Client: What is the starting design, and how does it sit? The target is a DUF600 family protein from Pseudomonadota: MFTDDQIIYQQIGKLLWSITPFDALEVIYIGMFYDDMKQAGAHWINKDNGEESFYSGFDNPIEQIEDNINTLLEQLQKCTIFKNEPWTHCHISLSDSGKLNMRFAYIPEDDSWPNLFMKGISDLTEDEAENVYSVPREIWEERVRLKNQTF
The binder is a 90-residue minibinder: DDDDDDDEARIIIRDDDGDEIEIETDSRDAELFVWVTKNGLLIIIVGNEVYIRQLDLDDDDTADIRSENSDRTRYVRVRYGDFEIEIDVR

Backbone model:
Amino acid sequence: MFTDDQIIYQQIGKLLWSITPFDALEVIYIGMFYDDMKQAGAHWINKDNGEESFYSGFDNPIEQIEDNINTLLEQLQKCTIFKNEPWTHCHISLSDSGKLNMRFAYIPEDDSWPNLFMKGISDLTEDEAENVYSVPREIWEERVRLKNQTF
Amino acid sequence: DDDDDDDEARIIIRDDDGDEIEIETDSRDAELFVWVTKNGLLIIIVGNEVYIRQLDLDDDDTADIRSENSDRTRYVRVRYGDFEIEIDVR
Repeated sequence: MFTDDQIIYQQIGKLLWSITPFDALEVIYIGMFYDDMKQAGAHWINKDNGEESFYSGFDNPIEQIEDNINTLLEQLQKCTIFKNEPWTHCHISLSDSGKLNMRFAYIPEDDSWPNLFMKGISDLTEDEAENVYSVPREIWEERVRLKNQTF
Repeated sequence: DDDDDDDEARIIIRDDDGDEIEIETDSRDAELFVWVTKNGLLIIIVGNEVYIRQLDLDDDDTADIRSENSDRTRYVRVRYGDFEIEIDVR
């Protein structure tokens, strides 16, 4: 008998396989899930390691698959195994051989930033904060200070 | 002149009424950032261009953002209560 989380992993893997292009090395699903905001979606990696979209203009042919994955991920957040190890960010990959890899991170919403996945502001170097993510220095310094205090 | 129409990045913003706004920019490698704050402020950044709109919110609503979440993101959809906006970078 599978545990609740194992059933969810199998369901996510099937959904991702259903959208995997025949010439893909990998399908990737990245998400962040907070009470007031969630952001998630898929892209895939071609044989040349280039990033590819499933979308064409305003056409999202995988929208229902993404909706179903988000529902499963929200259920996963509530599984007993995560009650003492919560997460808010996830990175899921499915290889062309069918290997599913799931990674999770806990990023407090106050440490989140646009397009910053699997890391918080406080995890950035000074160079990354300034030059990659355009985090104001005062915000970056405050978040690093709070992390180093380790309440 | 007329041979450069496909060289520019274009931002198509479509609202839930079906109205579209097209914005042209010289930023060929423009990154698209979309964020909704806890107070319902929609922020759209494309390269050096910033667009800000205050949404009319119910406090119980959750922002639902759909995006490729890749280095070459070209599509973002935001749903928030009855509000919906889609952004496509061409």

Consultant: Binder residues 63 to 67 pair backbone to backbone with target residues 36 to 40, and the following loop reaches the target's Ile30, His43 and Ser53. Other binder strands cover the target's Phe58 and Pro114, while arginines meet an acidic target helix. All structures and binding changes here are computed predictions, unconfirmed by measurement.

Client: The first step is Tyr80Val, at a binder strand position with no lasting target contact. What happens?

Consultant: Predicted binding is essentially unchanged, and the mutation is not kept. Valine makes no contact either. The salt bridge from the binder's Lys38 to the target's Asp110 drops out at no evident cost.

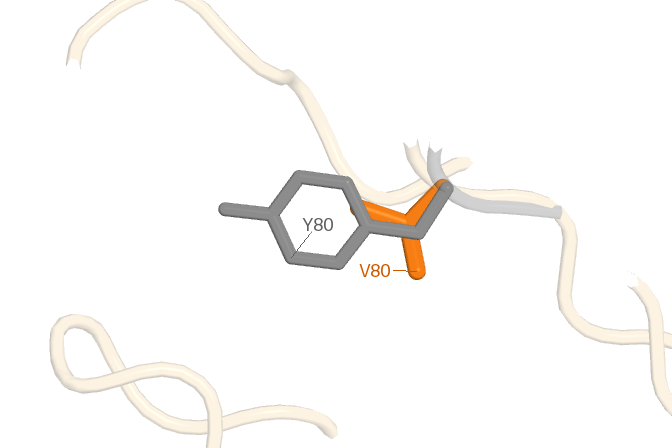
Tyr80Val has no target residue near enough to draw; close-ups show old side chains gray, new ones orange and target residues blue. Throughout, dashed lines are the polar contacts of just the one model drawn; the text counts only contacts that most of the models share.

Client: And Arg66Pro? This strand arginine forms salt bridges with the target's Glu66 and Asp67.

Consultant: It is predicted to weaken binding greatly, leaving no reliable placement. Proline removes the charge and lacks a backbone NH, so it probably also distorts the paired strand. Arginine stays.

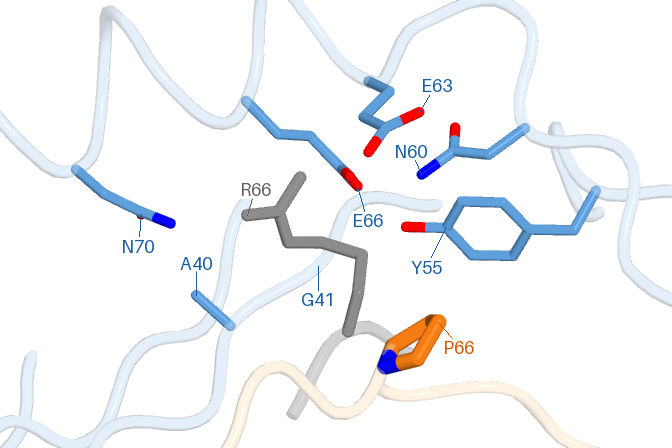
Arg66Pro, with the target's Tyr55, Glu63, Glu66 and Asn70.

Client: What about Arg90Lys, where the binder's end only grazes the target's Phe58?

Consultant: The modelled interface is about as good as before, so the starting design stands. Lysine keeps the charge and loses only a marginal contact.

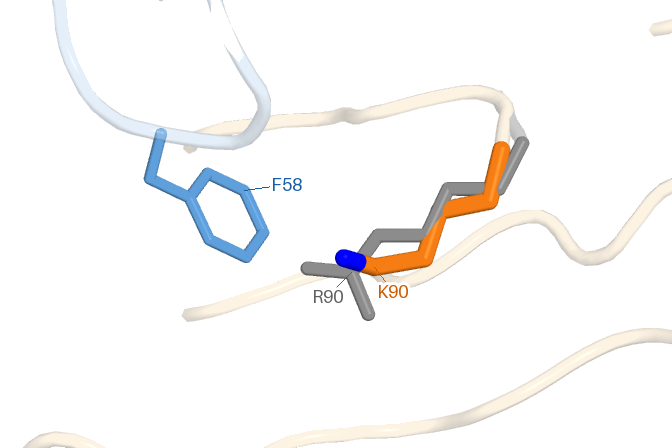
Arg90Lys beside the target's Phe58.

Client: Next come Asn69Leu, Asp71Asn and Glu86Tyr. In the loop, Asn69 hydrogen-bonds to the target's Gln39 and Ile30 backbone and touches Phe117, while Asp71's backbone bonds to Glu51. On a strand, Glu86 lies against the target's Phe58.

Consultant: This is a poorer predicted binder and is dropped. It docks differently, with Leu69 just brushing the target's Gln39 and the other new residues out of contact. Lost loop hydrogen bonds may matter, but no single mutation can be blamed.

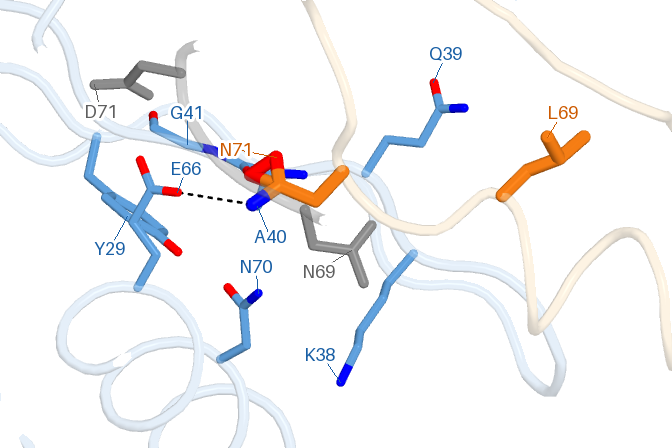
Asn69Leu and Asp71Asn near the target's Lys38, Gln39 and Ala40, with the old binder laid onto the new pose.

Client: How about Asn69Ile, Arg79Lys and Ile87Lys? Besides that same asparagine, they replace strand residues: an arginine bridging to the target's Glu63 and an isoleucine skimming Phe58.

Consultant: The modelled interface deteriorates sharply, and none is kept. The binder shifts, and Ile69 and Lys79 lose the target. Lys87 reaches the target's Phe58, but the binder's Ile12 and Arg14 leave it. The combination seems to unseat several patches at once.

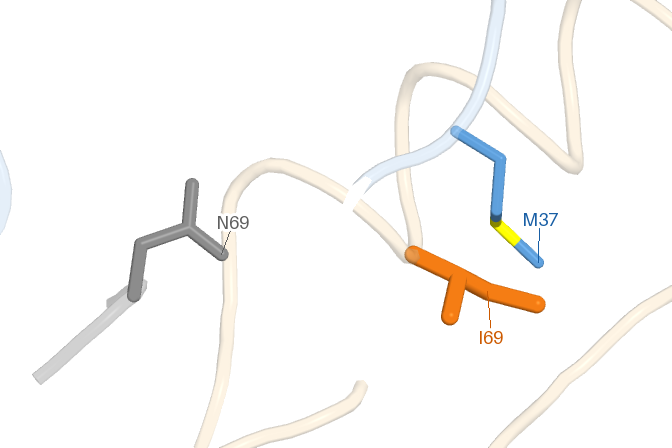
Asn69Ile and the target's Met37, with the old binder laid onto the new pose.

Client: Then Ala63Val, Glu68Asp and Asn69Phe? Ala63 sits in the paired strand against the target's Met37. Glu68 hydrogen-bonds to His43 and Ser53 and rests on Tyr55, and Asn69 again faces Ile30, Gln39 and Phe117.

Consultant: Together they are predicted to strengthen binding, giving the best design so far. Val63 and Asp68 largely preserve the earlier contacts, while Phe69 spreads across the target's Ile30, Met32, Gln39, Ala40, Gly41 and Phe117. An aromatic ring plausibly suits this mostly nonpolar patch, though its contribution is not isolated.

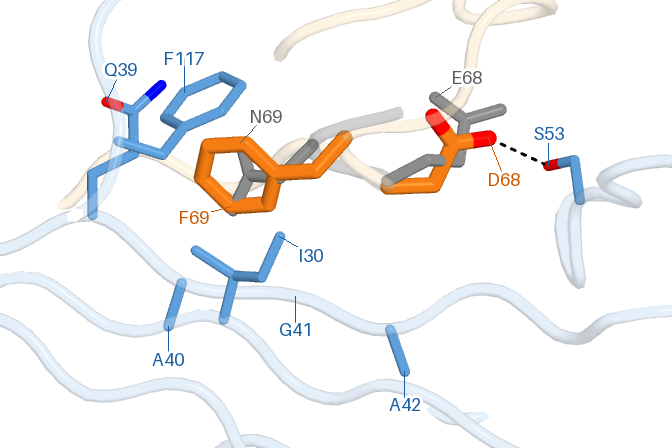
Asn69Phe and Glu68Asp, with the target's Ile30, Gln39, Ser53 and Phe117.

Client: On that new base, what does Asp68Trp do? The aspartate bonds to the target's Ser53 and, through its backbone, His43, and it touches Tyr55.

Consultant: It makes a much poorer predicted binder, so aspartate remains. Tryptophan holds the target's Ser53 but loses His43 and Tyr55, and the binder's Phe33 slips off Pro114 and Asn115. A site that accepts glutamate and aspartate probably cannot fit this bulky ring without displacing the loop.

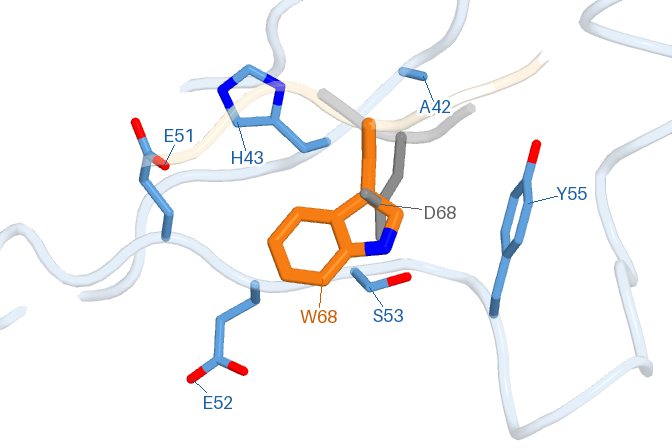
Asp68Trp among the target's His43, Ser53 and Tyr55.

Client: Now Phe33Tyr, Ile65Trp and Arg66Leu. Phe33, on another strand, covers the target's Pro114, Asn115 and Phe117. Ile65 pairs with Lys38 and Ala40 and touches Gln39, and Arg66 supplies its salt bridges.

Consultant: Predicted binding falls steeply, with no dependable docked structure, and the set is discarded. Crowding the paired strand and removing its positive charge are both plausible causes.

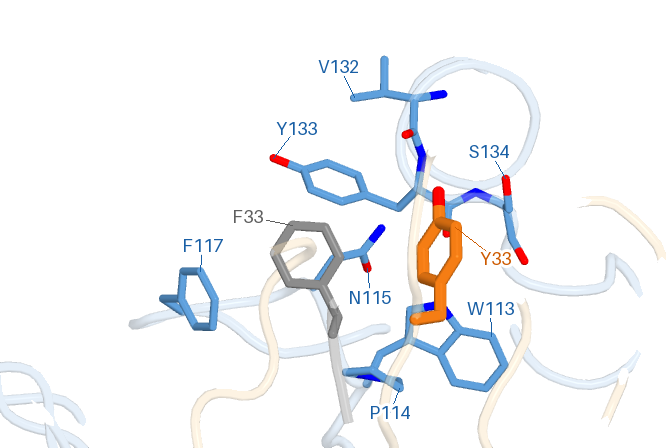
Phe33Tyr near the target's Pro114, Asn115 and Phe117, with the variant laid onto the earlier pose.

Client: What of Phe33Asp, Thr62Asn and Asp71Tyr? Phe33 covers that same patch, loop residue Thr62 touches the target's Asp36, and Asp71 bonds to Glu51 despite their like charges.

Consultant: The modelled interface deteriorates markedly, so these go too. Asp33 touches only the target's Asn115, Asn62 makes glancing contacts, and Tyr71 retains the backbone bond. Lost packing may outweigh any relief of repulsion.

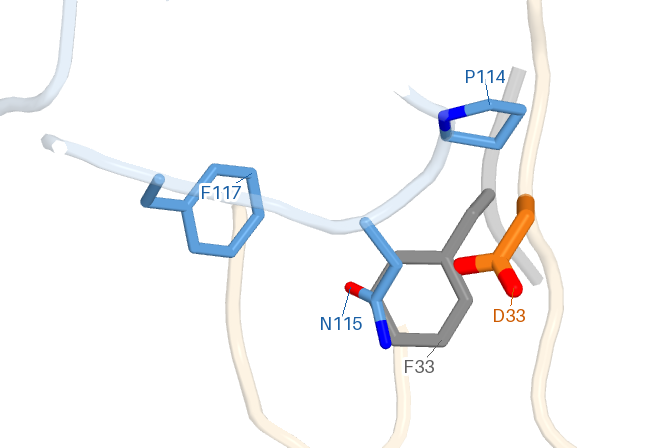
Phe33Asp facing the target's Pro114, Asn115 and Phe117.

Client: And Val34Ala? This strand valine's backbone hydrogen-bonds to the target's Gln39.

Consultant: The mutation is predicted to weaken binding and is left out. The bond disappears although alanine has the same backbone groups, so valine, which favors strands, may help hold the local shape.

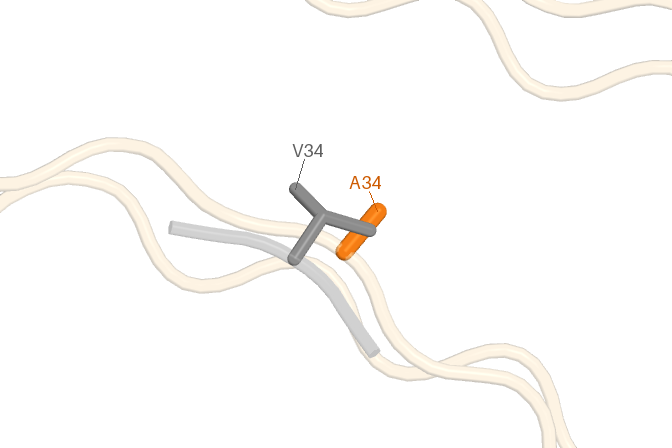
Val34Ala, with no target residue near enough to draw.

Client: What if Phe33Asp comes alone, replacing the ring on the target's Pro114, Asn115 and Phe117?

Consultant: That is a poorer predicted binder, and phenylalanine stays. Aspartate touches the target's Pro114 and gains a hydrogen bond to Asn115 but loses Phe117, apparently a bad trade for a nonpolar ring. The loss is smaller than with Thr62Asn and Asp71Tyr included, suggesting that pair adds harm.

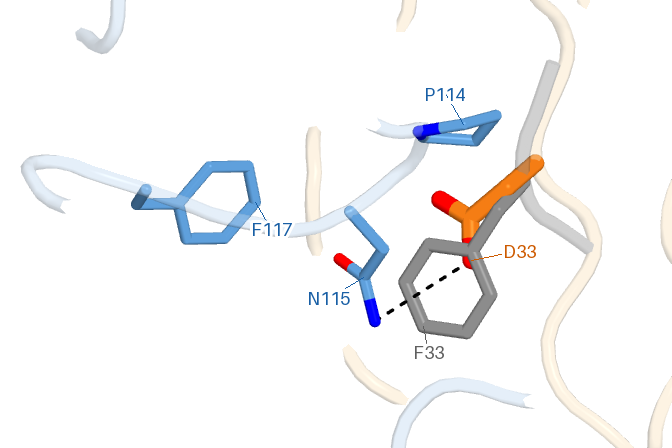
Phe33Asp alone, with the target's Pro114, Asn115 and Phe117.

Client: Next are Ile65Gln, Asp68Tyr and Ser70Thr. Ile65 pairs with the target strand, Asp68 contacts His43, Ser53 and Tyr55, and the loop's Ser70 leans on His43.

Consultant: They are predicted to weaken binding severely and are not adopted. No trustworthy placement emerges. A large ring at binder position 68 recalls the tryptophan result, but the other mutations could contribute.

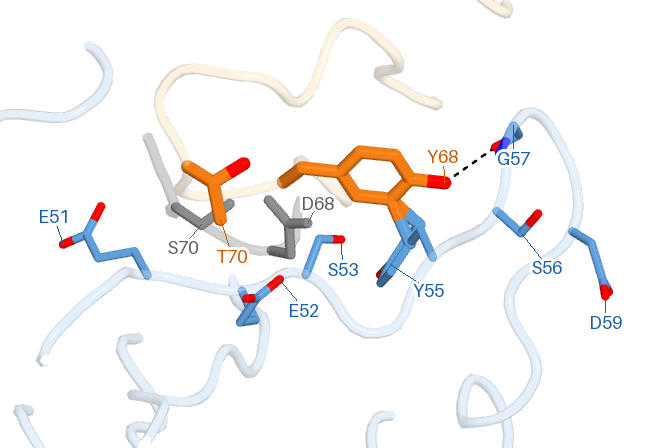
Asp68Tyr and Ser70Thr, with the target's Glu51, Ser53 and Tyr55.

Client: How does Asp88Leu fare? This strand aspartate lies against the target's Phe58.

Consultant: The modelled interface improves, making this the best design so far. Leucine contacts both Gly57 and Phe58 of the target. A hydrocarbon side chain likely suits the aromatic ring better than a carboxylate, which is costly to shield from water.

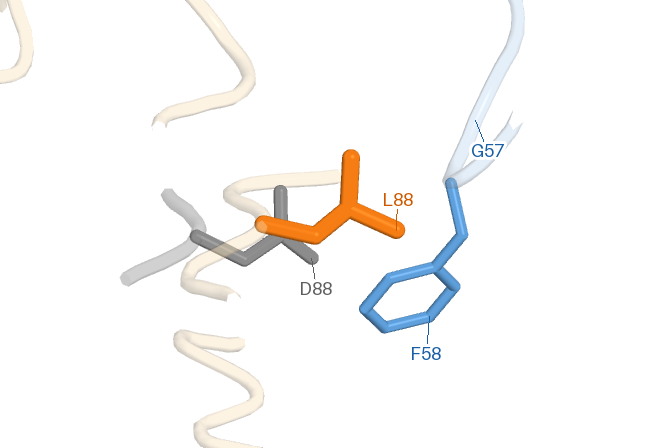
Asp88Leu against the target's Gly57 and Phe58.

Client: From there, what about Trp35Met, Asp68Trp and Phe69Asn? Trp35, on a strand, contacts the target's Met37, Trp113 and Pro114. Asp68 keeps its loop contacts, and Phe69 covers the patch around Ile30 and Phe117.

Consultant: The result is a far poorer predicted binder and is set aside. Met35 loses the target's Met37, Trp68 loses the hydrogen bonds, and Asn69 has no stable contact. Asp68Trp was already damaging alone, so the other mutations' shares are unclear.

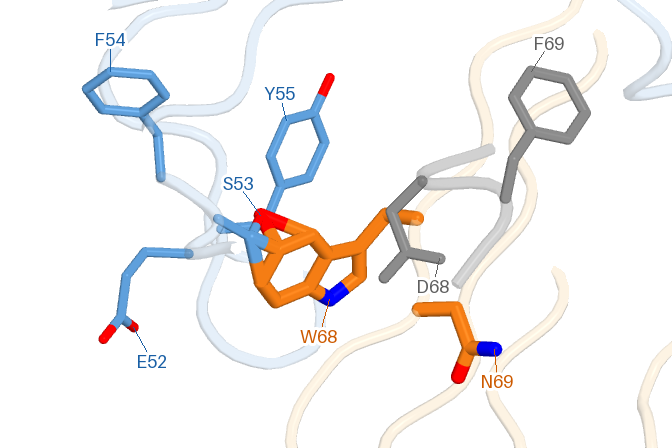
Phe69Asn and Asp68Trp near the target's Ser53, Phe54 and Tyr55, with the old binder laid onto the new pose.

Client: And Leu57Lys, in a binder loop with no consistent target contact?

Consultant: It is predicted to weaken binding, so leucine stays. Lysine makes no steady contact either, and small shifts elsewhere do not explain the loss.

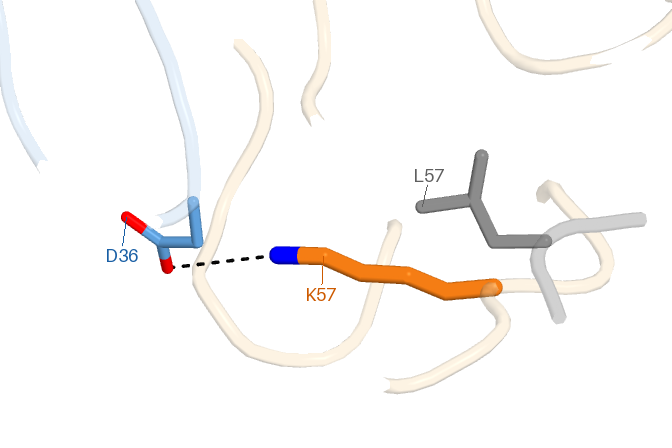
Leu57Lys near the target's Asp36.

Client: Which design is best overall?

Consultant: The one carrying Ala63Val, Glu68Asp, Asn69Phe and Asp88Leu. It is a far better predicted binder than the start, with a confidently modelled interface. Its sequence is: DDDDDDDEARIIIRDDDGDEIEIETDSRDAELFVWVTKNGLLIIIVGNEVYIRQLDLDDDDTVDIRSDFSDRTRYVRVRYGDFEIEILVR

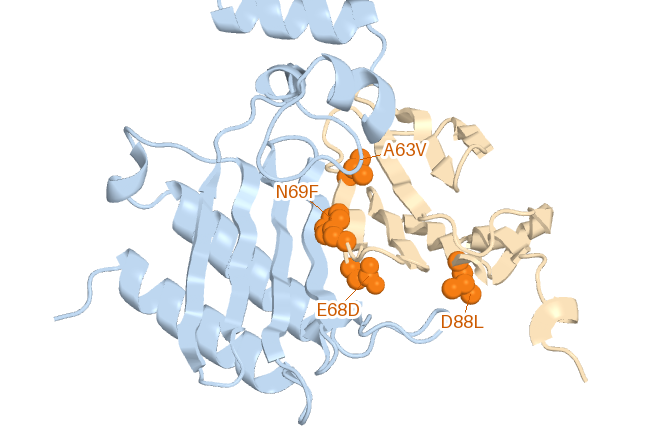
The final complex, with the target pale blue, the binder pale orange and side chains that differ from the start as orange spheres.

Client: So what does this target want from a binder?

Consultant: The predictions favor a regular strand at binder positions 63 to 67, paired with target residues 36 to 40, and arginines at 66, 77 and 79 facing the target's Glu63, Glu66 and Asp67. They favor nonpolar cover: Leu88 on the target's Phe58, Phe33 and Trp35 around Pro114 and Asn115, and probably Phe69 between Ile30 and Phe117, though the evidence for Trp35 and Phe69 comes only from combined mutations. Binder position 68 suits a modest acidic side chain that bonds to the target's Ser53.

They disfavor proline in the paired strand, bulky rings at binder position 68 and aspartate at 33. Val34 and Leu57 also appear worth keeping, even though their side chains show no steady target contact.